# Designing an antibody Fv against a nuclear transport factor 2 family protein

The target is a nuclear transport factor 2 family protein from Burkholderiaceae.

Target sequence: MEDHLLILHLLQDYLDALHKGDATSLSEVFDADAAVIGMVRGEAVHKPVATYLDGVANRKSPQALGEPYRMQILSVQVVGHIASANVHVPLLGNNYYNFLSLRKRDGRWWIVNKLYAHVDT

Starting Fv, with its heavy and light chains each numbered sequentially: VH: EVQLLESGGGLVQPGGSLRLSCAVSGITVNNLSINWVRQAPGKGLEWIGIIADPELIGYATWAKGRFTISRDNSKNTVYLQMNSLRAEDTAVYYCARLRLGRGYGLLLTLWGQGTLVTVSS VL: DIQMTQSPSSVSASVGDRVTITCQSSPSIDSNALSWYQQKPGKAPKLLIYEASTLQSGVPSRFSGSGSGTDFTLTISSLQPEDFATYYCGGFDSKLIRFTFGGGTKVEIK

Here is the predicted structure of the unmutated complex.
């Protein structure tokens, strides 16, 4: 119950940082060893979080481009020290869905894996 | 810019019902944690309840049974339904956003300007 | 529910005075769950200090917070004319999903 509320707010910070292109704030919710794995329009992606964050820092953000905020938390499941979350992330011309894996470490929740895909509409 | 705006206040007779609205602008309602707080004339702040997502709704003990918080994502709005109103429910009603601080604290960061409810014959 | 007992209920002070307001929780709470709010007449409350001691952006450094467990303190080191207001502590109980305000402290000009 407490952990569910903490993860909801972590996800709110994650989504806010994505909209703003705030790589510093994003780095504060990812485990340093996290992976970002996905499929975008037939192209496979597999990169360490550090590389992903550099990409965020070096692009124009959705906010800078005037994009409406349409991101949504779909679900959160917590089992002891691990959790999963599903998030809809329409962003920069893509219809992304994220499956996030999270772990509690030293009293804090961290995203340890981002699995994502663009889904054609 | 994120803003909260309360509406729906007014004069109501004892025993009546009233639904207040908290309209969210500048961000989609994406499992935001919205609180209702009231303040009777000349009195202190009194927390009513919170909605963090449809499965995480909390109420002050005194509010349970008479007050119901709900959310409509399509209208980007949170509601406070008040039933069986009494003179002591006369107050300014605020909505406020709960956020997570960097130290994992939970704090009311953004407040609306309030809406007045008067319960009188 | 957490009880937040705030004292004093009011204080009369002059510009330049040091003002100390206390908040006592029952049961104890994590320091990170304790916040302080300022309210001027006719206006919504404003977050002043969070996580017991961290100043919100834009809050003057004459405000400070301290404490842990059951006892928390807000201090105004040198009272200014704009500081005459009512101050509330608030505590969030994340286990019960509940928030509680203290009764408030009105700071008035002497």
């Amino acid at each position: 119950m407490e952990d569910h509320l903490l993860i909801l707010h972590l996800l709110q910070d994650y989504l806010d940082a994505l909209h703003k292109g705030d790589a510093t704030s994003l780095s504060e919710v990812f485990d340093a060893d996290a992976a970002v794995i996905g499929m975008v329009r037939g192209e496979a992606v597999h990169k360490p979080v550090a590389t992903y964050l550099d990409g965020v820092a070096n692009r124009k953000s959705p906010q800078a481009l005037g994009e409406p905020y349409r991101m949504q938390i779909l679900s959160v499941q917590v089992v002891g020290h691990i959790a999963s979350a599903n998030v809809h992330v329409p962003l920069l011309g893509n219809n992304y869905y994220n499956f996030l894996s999270l772990r509690k470490r030293d009293g804090r929740w961290w995203i340890v894996n981002k699995l994502y895909a663009h889904v054609d509409t | 810019e994120v803003q909260l705006l309360e509406s729906g206040g007014g004069l109501v007779q004892p025993g009546g019902s009233l639904r207040l609205s908290c309209a969210v602008s500048g961000i989609t309602v994406n499992n935001l944690s919205i609180n209702w707080v009231r303040q009777a004339p000349g009195k202190g702040l009194e927390w009513i309840g919170i909605i963090a997502d449809p499965e995480l709704i909390g109420y002050a003990t005194w509010a349970k049974g008479r007050f119901t918080i709900s959310r409509d994502n399509s209208k980007n709005t949170v509601y406070l339904q008040m039933n069986s109103l009494r003179a002591e429910d006369t107050a300014v009603y605020y909505c406020a956003r709960l956020r997570l601080g960097r130290g994992y604290g939970l704090l009311l960061t953004l407040w609306g300007q309030g809406t007045l409810v008067t319960v009188s014959s | 529910d957490i009880q937040m007992t705030q004292s004093p209920s009011s204080v009369s002070a002059s510009v330049g005075d040091r003002v100390t307001i206390t908040c006592q929780s029952s049961p104890s709470i994590d320091s990170n769950a304790l916040s302080w709010y300022q309210q001027k007449p006719g206006k919504a409350p404003k977050l002043l200090i969070y996580e017991a001691s961290t100043l919100q952006s834009g809050v003057p450094s004459r405000f400070s917070g301290s404490g842990s467990g059951t006892d928390f303190t807000l201090t105004i080191s040198s009272l200014q004319p704009e500081d005459f207001a009512t101050y509330y502590c608030g505590g969030f109980d994340s286990k019960l999903i509940r928030f509680t305000f203290g009764g408030g402290t009105k700071v008035e000009i002497k």

The structures and binding outcomes here are all predictions, with no measurements behind them.

## The heavy chain around target His9, Gln12 and Ile73

True or false: the heavy L98I design would outperform the starting Fv in binding the target.

Prediction: False, it would underperform by a wide margin. Heavy Leu98, in CDR-H3, hydrogen-bonds through its backbone to target His9, whereas the Ile98 design cannot be placed reliably on the target. Isoleucine branches closer to the backbone than leucine, so even this conservative replacement may disturb the loop's shape.

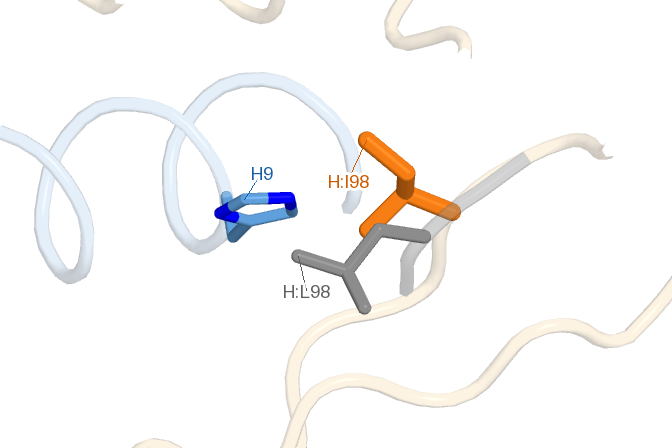
Heavy L98I is laid onto the earlier design's pose near target His9, with the old side chain gray, the new one orange and the target blue. In every panel, a dashed line is a polar contact in that particular model; the description keeps to bonds found in a majority of the models.

Suppose I claim that heavy N30F with light S94G would impair recognition of the target. Is that true?

Prediction: True, recognition would be impaired. Heavy Asn30, in CDR-H1, rests against target Gln72 and hydrogen-bonds to the backbone of target Ile73. Light Ser94, in CDR-L3, hydrogen-bonds to target Glu2. Neither new side chain can make those bonds, but the new pose is uncertain and either replacement could be responsible.

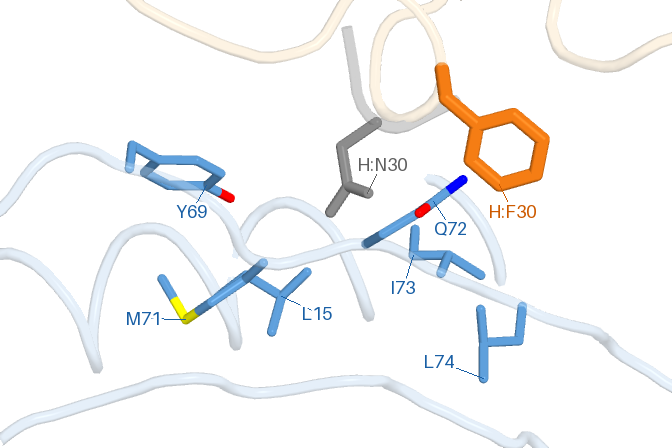
Heavy N30F is shown with target Leu15, Tyr69, Met71, Gln72, Ile73 and Leu74.

Would ordering heavy S33Y give us a better binder than we have now?

Prediction: No, a far worse binder. Heavy Ser33, in CDR-H1, hydrogen-bonds to target His9, and no dependable pose emerges with tyrosine. Tyrosine also has a hydroxyl, but carries it beyond a large ring that probably cannot fit so close to the target helix.

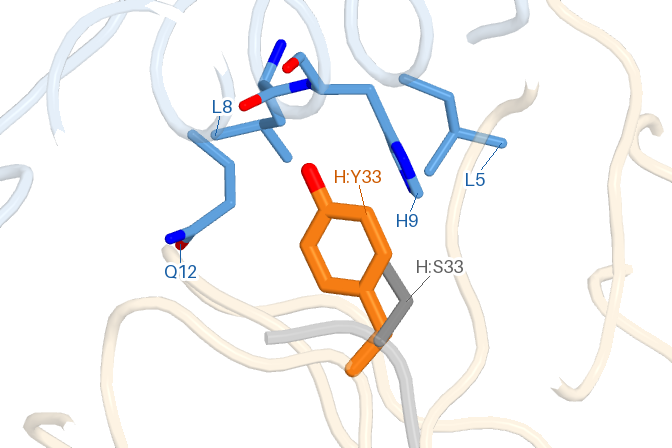
Heavy S33Y is shown with target Leu5, Leu8, His9 and Gln12.

Does heavy L32D strengthen the Fv's hold on the target?

Prediction: No, binding gets weaker. Heavy Leu32 only grazes target Gln12, and the Asp32 design has no trustworthy pose, so contacts explain little. The leucine may support CDR-H1 from within, a job that suits a charged side chain poorly.

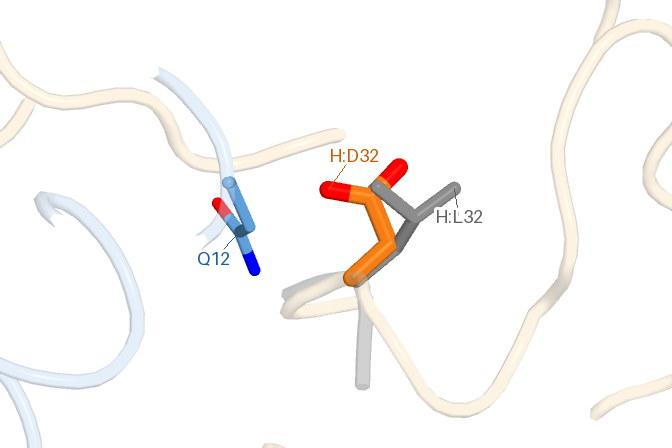
Heavy L32D is shown with target Gln12.

## The target's N-terminal end and the CDR-H3 loop

Does heavy L56N together with heavy R102L help or hurt?

Prediction: It hurts. Heavy Leu56, in CDR-H2, lies against target Met1, His4 and Leu5, while heavy Arg102, in CDR-H3, forms a salt bridge with target Glu28. The new arrangement is unresolved. Asparagine is plausibly too polar for that largely hydrophobic patch, and leucine cannot pair with a carboxylate, but we cannot separate the two costs.

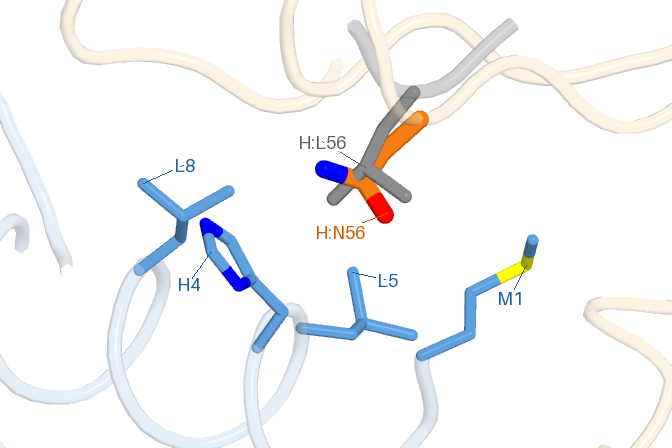
Heavy L56N is shown with target Met1, His4, Leu5 and Leu8.

True or false: light I97R would outperform the current lead, which is still the starting Fv.

Prediction: False, it would underperform. Light Ile97, in CDR-L3, sits against target Met1. With arginine, the Fv finds no convincing position. A long, charged side chain is probably a poor partner for the greasy methionine.

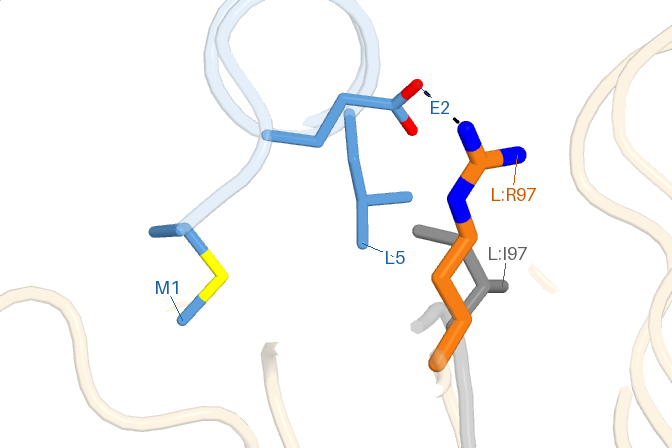
Light I97R is shown with target Met1, Glu2 and Leu5.

Heavy S33A with heavy Y104E would impair recognition of the target. True?

Prediction: True, recognition would be severely impaired. Alanine lacks the hydroxyl that heavy Ser33 offers target His9. Heavy Tyr104, in CDR-H3, leans on target Leu6 and Arg108 and hydrogen-bonds to the backbone of target Trp109, and glutamate seems unlikely to stand in for its ring. Both losses may matter, though the new complex is too uncertain to inspect.

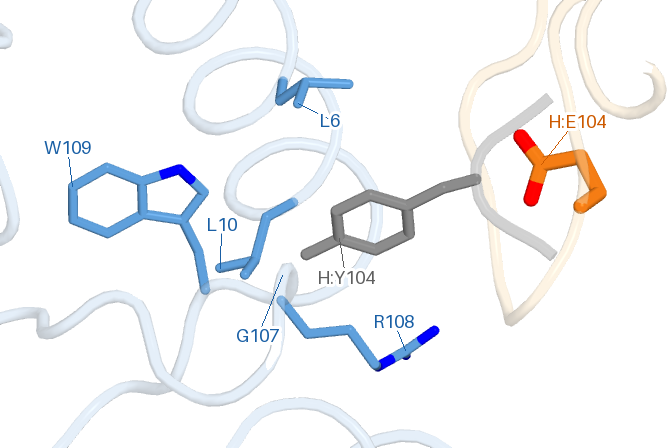
Heavy Y104E is laid onto the earlier design's pose near target Leu6, Leu10, Gly107, Arg108 and Trp109.

Would ordering light L96N with light I97M give us a better binder?

Prediction: No, an equivalent one, so the current lead stays. Light position 96 makes no lasting target contact as either residue. Light Met97 keeps the contact with target Met1 and also reaches target Leu5. Elsewhere, heavy Arg99 gains a salt bridge to target Asp16, and heavy Arg102 settles against target Glu28. Set beside the arginine result, this suggests that light position 97 tolerates a new shape if it stays hydrophobic.

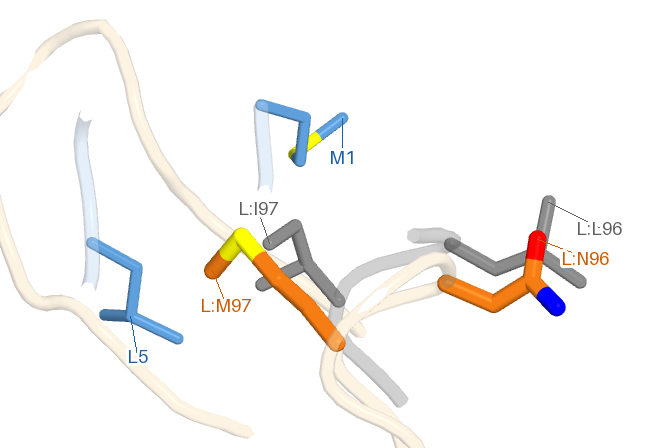
Light I97M and L96N are shown with target Met1 and Leu5.

Does heavy R102Y tighten the Fv's grip on the target?

Prediction: No, binding gets weaker. The salt bridge to target Glu28 disappears, and the tyrosine merely brushes target Ser25 and Arg108. Heavy Leu98 also loses its backbone hydrogen bond to target His9. Because this replacement comes alone, it is better evidence that heavy Arg102 contributes, probably through its charge.

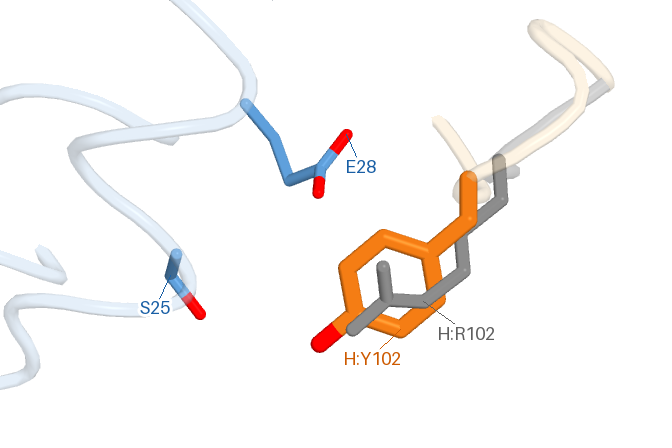
Heavy R102Y is shown with target Ser25 and Glu28.

Does heavy G103E together with light S94I help or hurt?

Prediction: It helps, and this design becomes the current lead. Light Ile94 gives up serine's hydrogen bond to target Glu2, but still lies against that residue and now reaches target Leu6. Heavy position 103, in CDR-H3, has no consistent target contact before or after.

Along the target helix, heavy Ser33 gains a hydrogen bond to Gln12 and heavy Arg99 a salt bridge to Asp16, while heavy Leu98 trades its backbone bond to His9 for packing. The added hydrophobic contact is a tempting explanation, but heavy Glu103 could equally be shaping its loop. Both replacements carry forward.

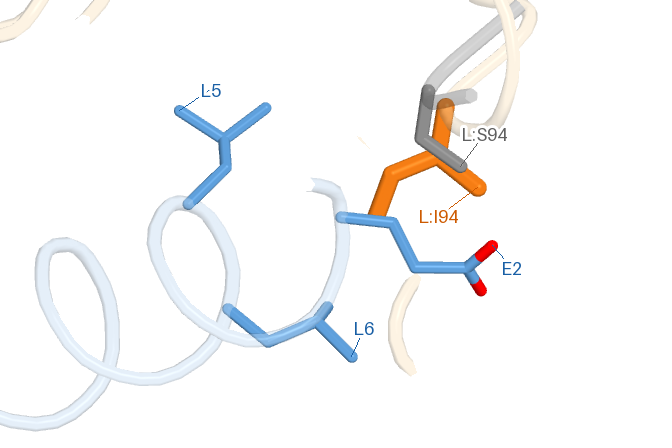
Light S94I is shown with target Glu2, Leu5 and Leu6.

## The heavy loops facing the target's strand and helix

True or false: the heavy T28F design would outperform the current lead.

Prediction: True, it would, and it takes over as the current lead. Heavy Thr28, in CDR-H1, by now contacts target Arg70 and Gln72 and hydrogen-bonds to the backbone of target Met71. Phenylalanine keeps the packing and forfeits the bond. Nearby, heavy Asn30 switches from packing against target Gln72 to hydrogen-bonding with it, and heavy Asn31 loses a hydrogen bond to target Tyr69 and packing with target Ile73. A broad ring covering those long target side chains may outweigh the losses.

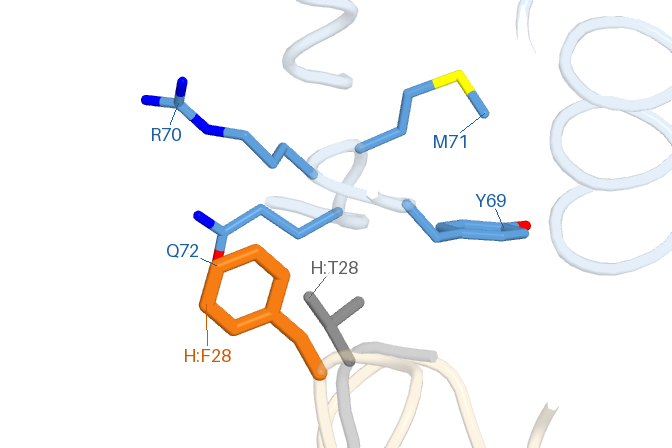
Heavy T28F is shown with target Tyr69, Arg70, Met71 and Gln72.

Here is a claim: heavy P54E would impair recognition of the target. Is it true?

Prediction: Not true; recognition stays about steady. Neither proline nor glutamate at this CDR-H2 position holds a target contact, which may explain the indifference. Neighbouring heavy Asp53 gains packing against target His4, but the replacement is not kept.

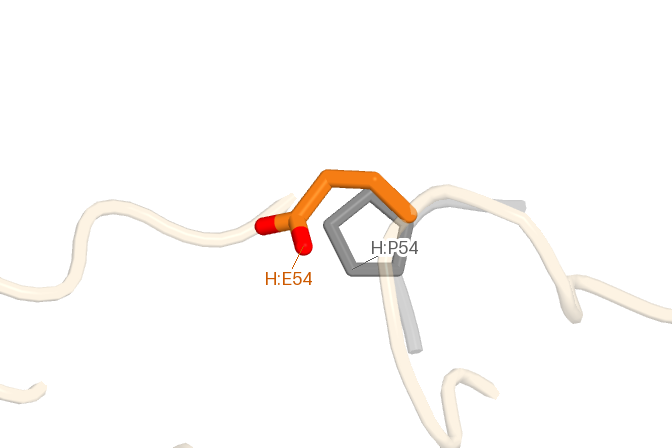
Heavy P54E is shown, with no target residue close enough to be drawn.

Would ordering heavy F28M give us a better binder than the current lead?

Prediction: No, a worse binder, so heavy Phe28 stays. Methionine touches target Arg70 and Gln72 just as phenylalanine does, so the contact partners do not explain the drop. Since phenylalanine beats both threonine and methionine, its flat, rigid ring may matter more than hydrophobicity alone.

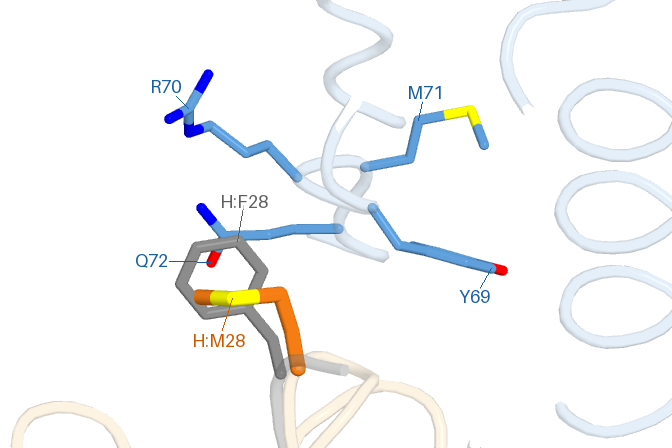
Heavy F28M is shown with target Tyr69, Arg70, Met71 and Gln72.

Does heavy D53S with heavy L106A strengthen the Fv's hold on the target?

Prediction: Yes, it strengthens binding, and both replacements are kept. Heavy Asp53, in CDR-H2, only skims target His4 and Leu8, whereas serine hydrogen-bonds to that histidine. Heavy Leu106, in CDR-H3, rests on target His9, and alanine gives up that contact.

Heavy Leu100 now packs against target Leu5 and makes a backbone hydrogen bond to target His9, and light Ile97 regains contact with target Met1. In exchange, heavy Leu98 leaves target His9, heavy Arg102 loses a backbone hydrogen bond to target Arg108, and heavy Tyr104 loses its bond to target Trp109. Smaller side chains may let the loops reseat on the helix, though neither replacement is tested alone.

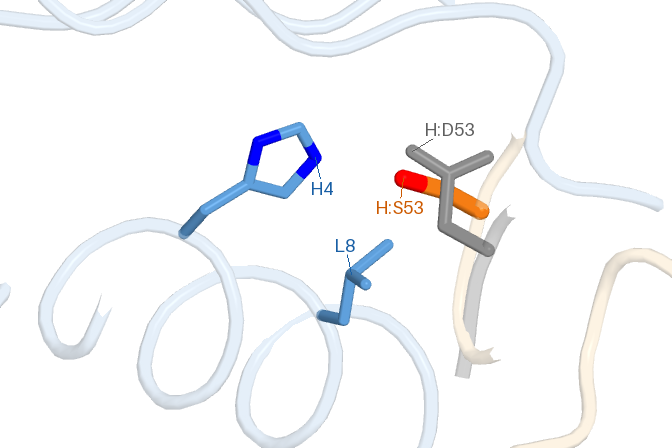
Heavy D53S is shown with target His4 and Leu8.

## The whole interface

The best design overall carries heavy T28F, D53S, G103E and L106A with light S94I. It is predicted to bind far better than the starting Fv, and its interface is modelled with confidence.

Final sequence: VH: EVQLLESGGGLVQPGGSLRLSCAVSGIFVNNLSINWVRQAPGKGLEWIGIIASPELIGYATWAKGRFTISRDNSKNTVYLQMNSLRAEDTAVYYCARLRLGREYGALLTLWGQGTLVTVSS VL: DIQMTQSPSSVSASVGDRVTITCQSSPSIDSNALSWYQQKPGKAPKLLIYEASTLQSGVPSRFSGSGSGTDFTLTISSLQPEDFATYYCGGFDIKLIRFTFGGGTKVEIK

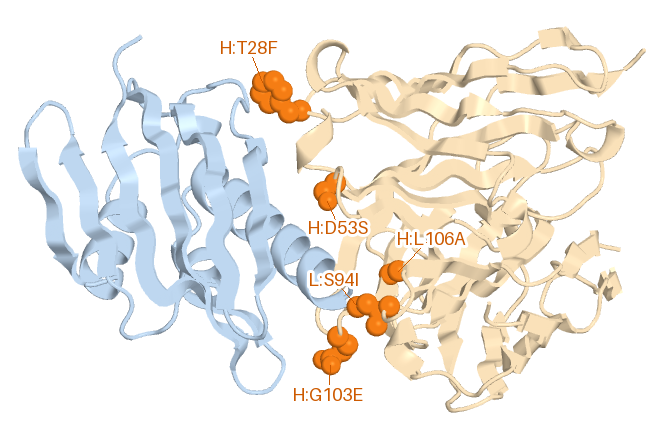
The whole final complex is shown with the target pale blue, the binder pale orange and the side chains that differ from the start as orange spheres.

So what does this target want? At its N-terminal end, the predictions favor hydrophobic side chains around Met1, Leu5 and Leu6, supplied by heavy Leu56, Leu100 and Tyr104 and light Phe92 and Ile97. Light Ile94 lies against target Glu2, which pairs with light Lys95.

Along the helix, they favor matched polar groups: a small hydroxyl at heavy position 53 for target His4, the heavy Leu100 backbone for target His9, and positive heavy Arg99 for target Asp13 and Asp16. Across target Tyr69 to Ile73, they favor hydrophobic heavy Ile27, an aromatic ring at heavy position 28, and hydrogen-bonding asparagines at heavy positions 30 and 31.

The predictions argue against a bulky ring at heavy position 33, isoleucine at heavy 98, aspartate at heavy 32, tyrosine at heavy 102 and arginine at light 97. Removing heavy Asn30, Leu56 or Tyr104 also looks risky, although each is changed only alongside another replacement. Heavy Leu32, Ser33, Leu98 and Arg102 are not among the final design's steady contacts, yet replacing each in the starting Fv weakens predicted binding, so contacts alone are an incomplete guide to what is safe to change.